# Interface edits in a minibinder against a bacterial nucleotidyltransferase domain

The surface covered by the binder, on a bacterial nucleotidyltransferase domain-containing protein, spans helices, strand residues and neighbouring loops. It combines a hydrophobic patch around a tryptophan with a pair of arginines and a cluster of aspartates.

Target sequence: MPGGKKVNLSEATVQEIVGRILSASDPEKIIIFGSAATGTMDADSDIDVLVVSRCLYDARKQRRKLAEALLDIGYPIDLVLISSEWFDESKDVIGGIAYPANKYGKVVYDAA

Starting binder, 64 residues: SLIEIFPATIAAIAAVENPRIRRRVRKFAQREFAAKDGYLILKELYELVKNKDYDGALELIRQN

Structure prediction before any mutation:
Amino acid sequence: MPGGKKVNLSEATVQEIVGRILSASDPEKIIIFGSAATGTMDADSDIDVLVVSRCLYDARKQRRKLAEALLDIGYPIDLVLISSEWFDESKDVIGGIAYPANKYGKVVYDAA
Amino acid sequence: SLIEIFPATIAAIAAVENPRIRRRVRKFAQREFAAKDGYLILKELYELVKNKDYDGALELIRQN
């Protein structure tokens, strides 16, 4: 039953997510998007997280590894991995995750 | 190419009547598009959804 209780994602939770991802990978950027970025989260919402990496080998395996590291954050994490090159090339494709992440996402880590 | 197959896949998914199936296959398609090396998986998903083979689509998702 969404809509009855609004949830704000704390800075401490954001930094814990970032810290765990950095411990298990070497990303260029981490972007939170979707309802967590727009302030419309409720108790049933997933946290949408895009991990942008310069070198992305075997994205499915790396996604599973990172998802395991994030299991006990207290929220379900919807995790997607993308290479830096593909993020730049595909950020204008409507319907792709890079498009909303680029337009409306909150960059919570940037190696640059 | 991914740039060609992905919009076609999204359009086919939009026609799925069951909203839970529609959401699950859409999120999978978006994830595989982000991976860039998912062309064959997206092409397979497209054909399954276009032919209304939702059991096949869900099995493809479970395998990947």

All structures and binding outcomes here were computed, and none was measured. Each mutant was built from and compared with the current lead, initially the starting design. Edits always refer to the binder.

## 1. E32Y+A35G+K36E

E32Y+A35G+K36E gave a far poorer predicted binder, with no reliable pose. Binder Glu32 in helix 2 had formed a salt bridge with target Arg60, Ala35 had grazed target Ala59 and Leu81, and loop residue Lys36 had contacted target Trp86 and Glu89. Lost charge pairing or a helix loosened by glycine could have contributed.

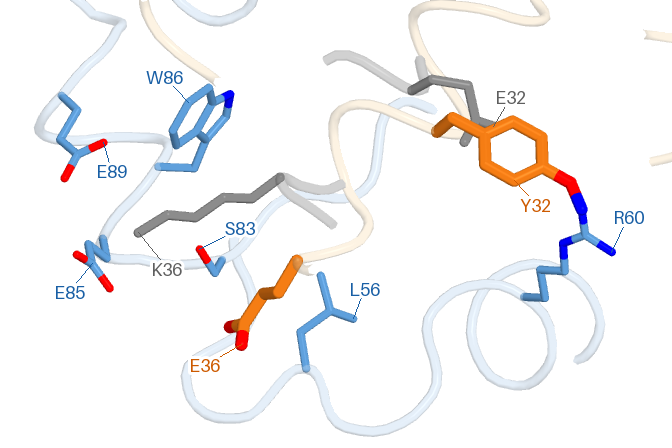
E32Y and K36E near target Arg60, Trp86 and Glu89, with old side chains gray, new ones orange and target residues blue. Throughout, dashed lines are the polar contacts of just the one model drawn; some don't hold up in repeat predictions, and the text doesn't count them.

## 2. A34V

A34V was expected to reduce affinity sharply. The alanine in helix 2 had packed against target Ile82, whereas the valine mutant could not be placed with confidence. The site may be too tight for a branched side chain, even a hydrophobic one.

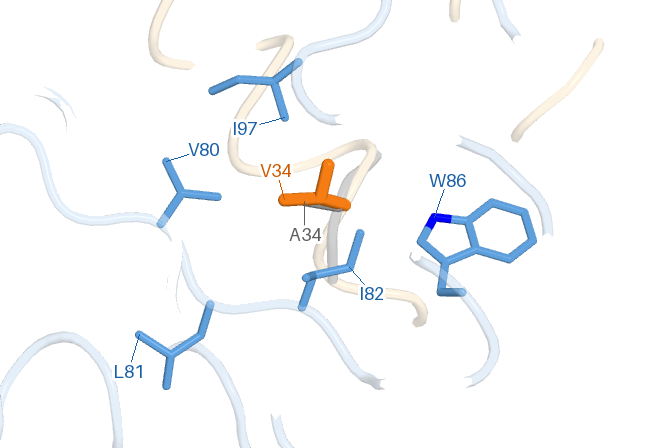
A34V beside target Ile82, Trp86 and Ile97.

## 3. R31K+K36V+D37F

By the model, R31K+K36V+D37F was much less likely to bind. Binder Arg31 in helix 2 had rested against target Arg63 despite their like charges, while loop residues Lys36 and Asp37 had paired with target Glu89 and Arg60, respectively. Neither valine nor phenylalanine can form such salt bridges, but no dependable pose emerged to show what mattered.

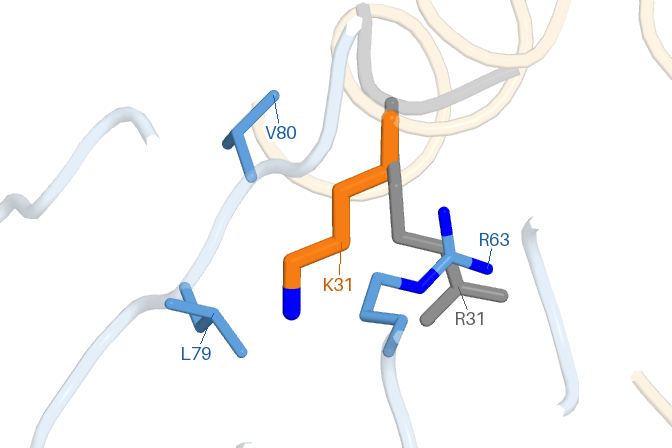
R31K beside target Arg63, Leu79 and Val80.

## 4. F6N+K36M+D37N

F6N+K36M+D37N produced a much poorer predicted binder whose placement was uncertain. Phe6 in helix 1 had covered the target loop at Val93, Gly95 and Gly96, a surface ill suited to a small polar asparagine. The other edits removed the charges that paired with target Glu89 and Arg60, so the cause could not be isolated.

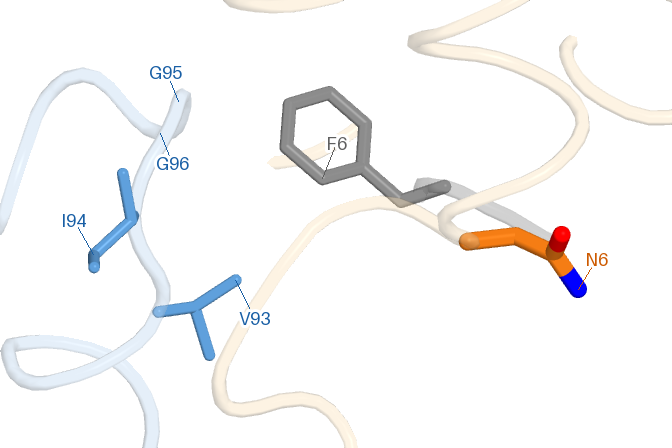
F6N, overlaid on the earlier design's pose, near target Val93, Gly95 and Gly96.

## 5. K36G

K36G was expected to enhance affinity greatly and became the current lead. The lysine had packed on target Trp86 and formed a salt bridge with Glu89, while the glycine only brushed Trp86. These contacts did not explain the gain. Glycine may have relieved crowding or allowed a more favorable turn after helix 2.

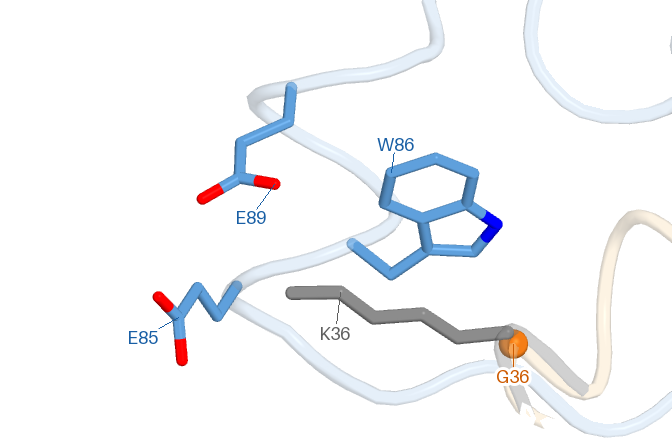
K36G beside target Glu85, Trp86 and Glu89.

## 6. R31M+A34D+I41V

R31M+A34D+I41V left the binder far less likely to bind, by the model, and without a trustworthy pose. The edits replaced the arginine lying against target Arg63, put a charge where alanine had met target Ile82, and shortened a helix 3 residue that grazed target Arg60. Burying a carboxylate was one plausible cost.

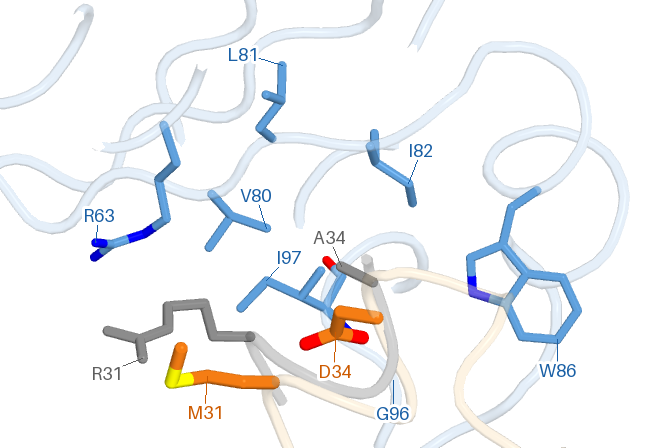
A34D and R31M near target Arg63, Ile82 and Ile97.

## 7. F33M

With F33M, the design became a far poorer predicted binder. Phe33 in helix 2 had packed against target Trp86, Ser90 and Val93, its backbone hydrogen-bonded to Trp86. The mutant had no convincing pose, suggesting that flexible methionine could not fill this patch as a rigid aromatic ring did.

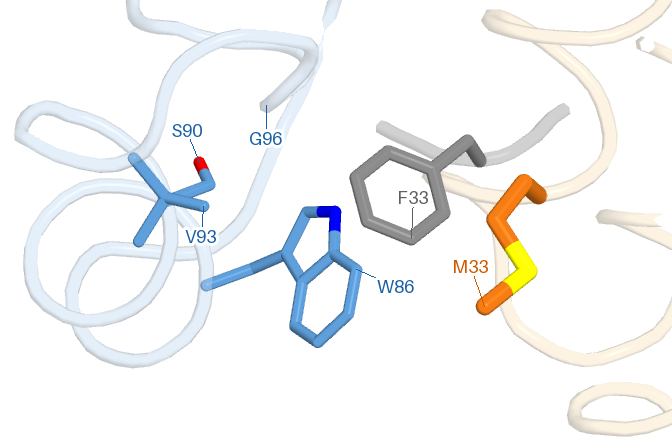
F33M among target Trp86, Ser90, Val93 and Gly96.

## 8. E32W

E32W was expected to reduce affinity considerably. The glutamate's salt bridge with target Arg60 disappeared, and the tryptophan found no lasting contact. Binder Asp37 also lost its bridge to Arg60, suggesting that the edit disturbed charge pairing beyond its own position.

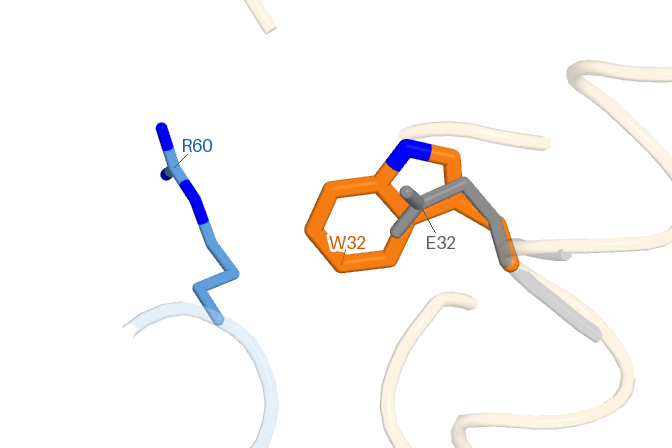
E32W beside target Arg60.

## 9. E32Q

The model rated E32Q much less likely to bind. Glutamine still reached target Arg60, but through a hydrogen bond instead of a salt bridge. Because the two side chains are similar in size, this result pointed to the negative charge itself as important.

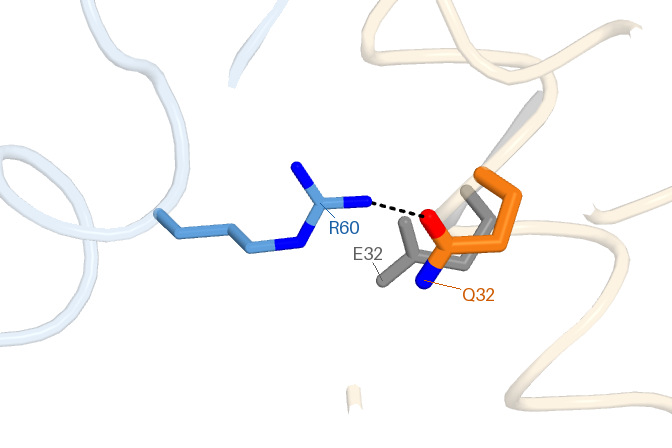
E32Q next to target Arg60.

## 10. I3K+A15K+A35E

I3K+A15K+A35E left predicted affinity essentially unchanged, and the current lead was retained. Binder Lys3 kept the isoleucine's packing on target Trp86 and added a hydrogen bond to the Glu89 backbone. Position 15 made no lasting contact before or after. Glu35 packed on target Ala59 and paired with Arg63, where alanine had made only marginal contacts.

Elsewhere, binder Arg31 gained contact with target Val80, and binder Asn64 with target Arg60. These gains may have been offset as binder Arg23, Ala34 and Asp37 lost their respective contacts with target Asp46, Ile82 and Arg60.

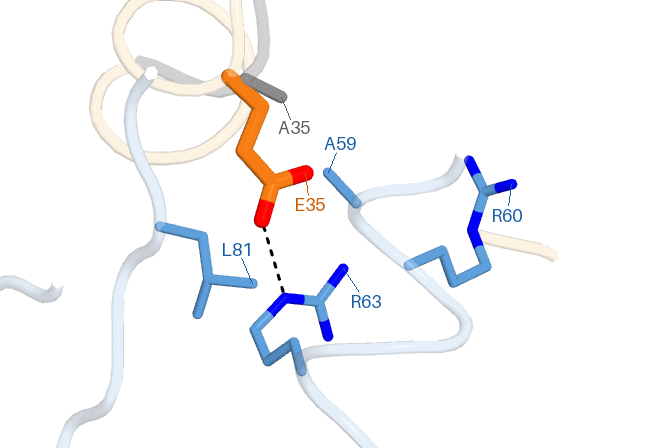
A35E among target Ala59, Arg60, Arg63 and Leu81.

## 11. K27Q+A35V+N64H

K27Q+A35V+N64H yielded a much poorer predicted binder. Lys27 in helix 2 had formed salt bridges with target Asp48 and Asp78, whereas glutamine offered neutral hydrogen bonds to Asp46 and Asp78. Binder Val35 packed on target Arg60 and binder Ile10 on target Gly95, while the terminal histidine lost the asparagine's faint contacts with the target arginines. Removing a positive charge from the aspartate cluster was a plausible but unisolated cause.

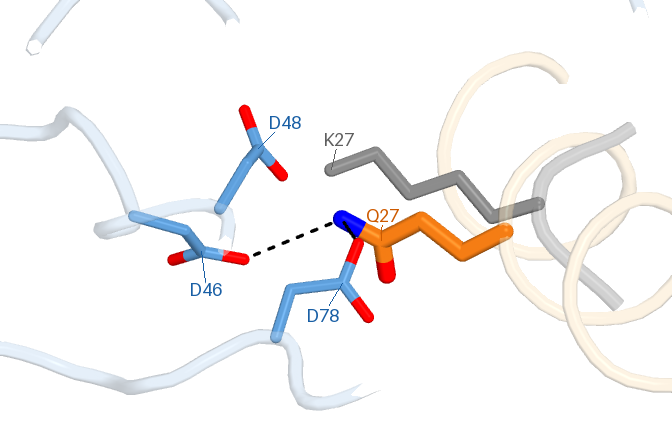
K27Q facing target Asp46, Asp48 and Asp78.

## 12. I10M+N18D+A35F

I10M+N18D+A35F was expected to enhance affinity, and all its edits passed into the current lead. Methionine in helix 1, like isoleucine, only skimmed target Gly95, and loop position 18 still made no lasting contact. Phe35 packed on target Ala59, Arg60, Arg63 and Leu81, far more extensively than alanine. An aromatic ring suits such nonpolar and arginine surfaces, although its contribution was not tested alone.

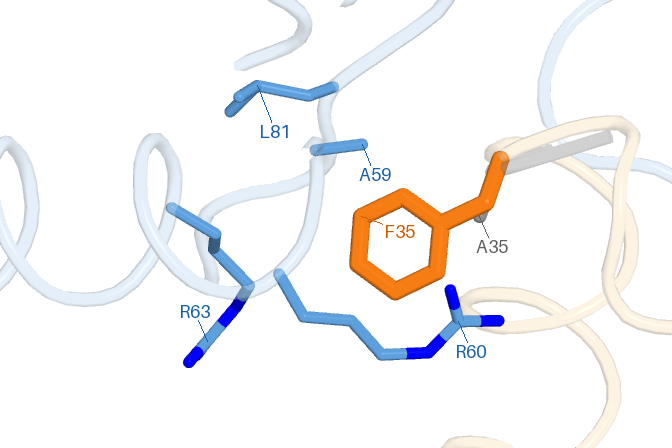
A35F among target Ala59, Arg60, Arg63 and Leu81.

## 13. R31E+G36L+D37W

R31E+G36L+D37W was far less likely to bind, by the model, which found no reliable pose. Glutamate might have complemented target Arg63 better than binder Arg31 did. However, the accompanying edits restored bulk beside target Trp86 and removed the carboxylate paired with target Arg60, so any benefit of the charge reversal could have been masked.

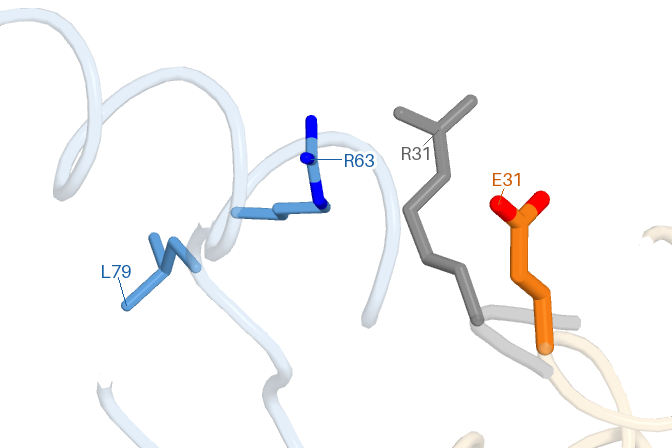
R31E beside target Arg63 and Leu79.

## 14. P7A+M10Y+A15K

P7A+M10Y+A15K made a better predicted binder and became the current lead. Among these helix 1 edits, positions 7 and 15 had no persistent target contact before or after. Tyr10 packed on target Gly95, which methionine had only skimmed, and binder Ile3 gained contact with target Val93. A flat ring can lie against the backbone exposed at glycine, and replacing proline may have steadied the helix, but the effects were not separated.

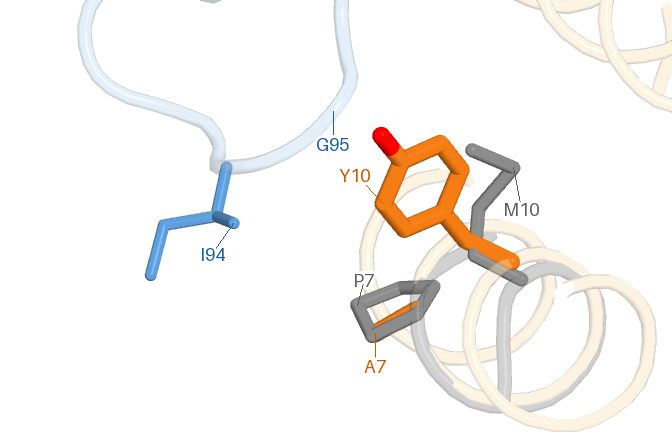
M10Y and P7A near target Ile94 and Gly95.

## 15. G38P

A large reduction in affinity was expected for G38P. The loop glycine had made only slight contact with target Arg60, yet the proline mutant could not be placed reliably. Proline's restricted backbone may have distorted the loop that presents binder Asp37.

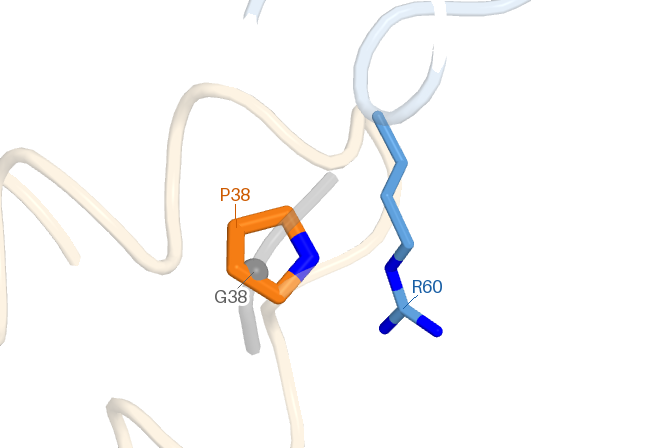
G38P near target Arg60.

## 16. L2I+R31N+D37N

L2I+R31N+D37N was a far poorer predicted binder and lacked a credible pose. Binder Leu2 in helix 1 had packed on target Trp86, and binder Arg31 on target Arg63, while binder Asp37 had paired with target Arg60. Altered packing, lost charge or both could have been responsible.

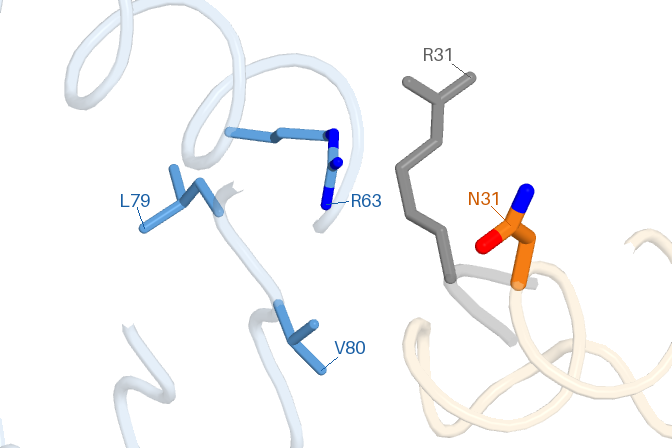
R31N beside target Arg63, Leu79 and Val80.

## 17. A34D

A34D alone made the design much less likely to bind, by the model. Aspartate gave up the alanine's contact with target Ile82 and instead packed on Ile97 and hydrogen-bonded to its backbone. Binder Arg23 lost its salt bridge with target Asp46, and binder Lys27 and Gln30 lost their packing on target Asp78 and Ile97, respectively. As with valine, a larger side chain apparently did not fit, here perhaps shifting helix 2.

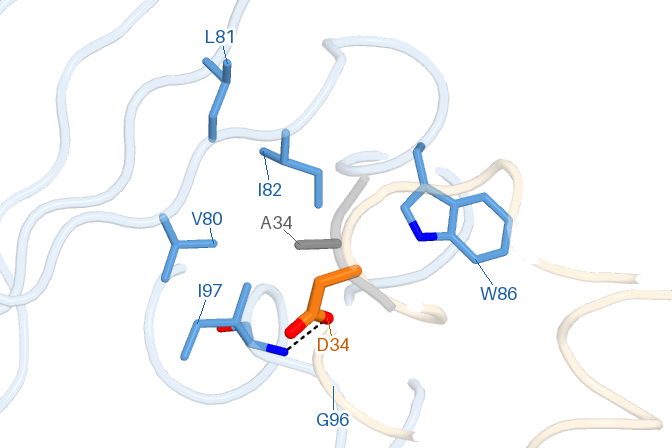
A34D among target Ile82, Trp86 and Ile97.

## 18. K27R+R31L+A34Y

K27R+R31L+A34Y was expected to reduce affinity steeply, and its pose remained unresolved. Binder Arg27 retained the charge that had paired with target Asp46 and Asp78, while leucine replaced the arginine against target Arg63. Tyrosine added considerable bulk beside target Ile82, and the earlier edits at position 34 made crowding a reasonable explanation.

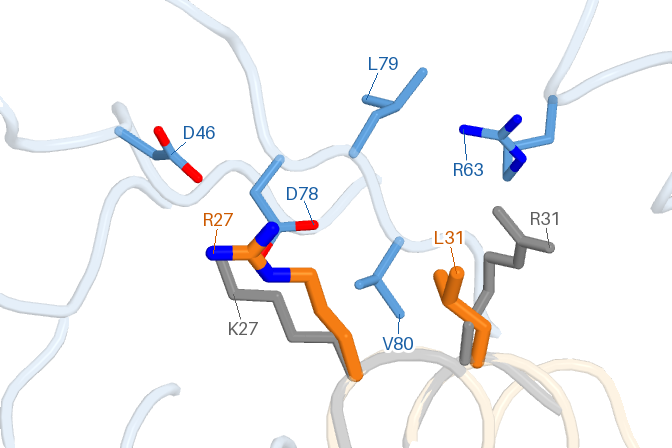
K27R and R31L, overlaid on the earlier design's pose, near target Asp46, Arg63 and Asp78.

## The final design and the target's preferences

The best design was mutant 14, carrying P7A+I10Y+A15K+N18D+A35F+K36G relative to the start. It was a far better predicted binder than the starting design, with a confidently modelled interface.

Final sequence: SLIEIFAATYAAIAKVEDPRIRRRVRKFAQREFAFGDGYLILKELYELVKNKDYDGALELIRQN

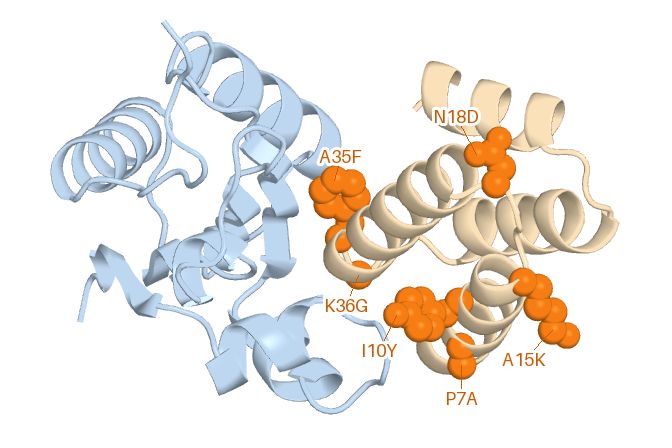
The final complex, with the target pale blue, the binder pale orange and side chains that differ from the start as orange spheres.

The predictions favored hydrophobic cover over target Trp86 and the Val93–Gly96 loop, supplied by binder Leu2, Ile3, Phe6, Tyr10 and Phe33, with Gln30 hydrogen-bonded to the target Gly95 backbone. Single edits supported an aromatic ring at binder position 33, a small alanine at 34 against target Ile82, and glycine at 36. Aromatic rings at 10 and 35 appeared beneficial, though only in combination with other edits.

Around this core, the predictions favored complementary charges: binder Glu32 and, less certainly, Asp37 toward target Arg60, with binder Arg23 and Lys27 toward the target aspartates. Every mutant replacing binder Arg31 fared poorly despite its proximity to target Arg63, but each also carried other edits. The changes most clearly disfavored by the model were neutralizing Glu32, exchanging Phe33 for methionine, enlarging Ala34 and placing proline at position 38.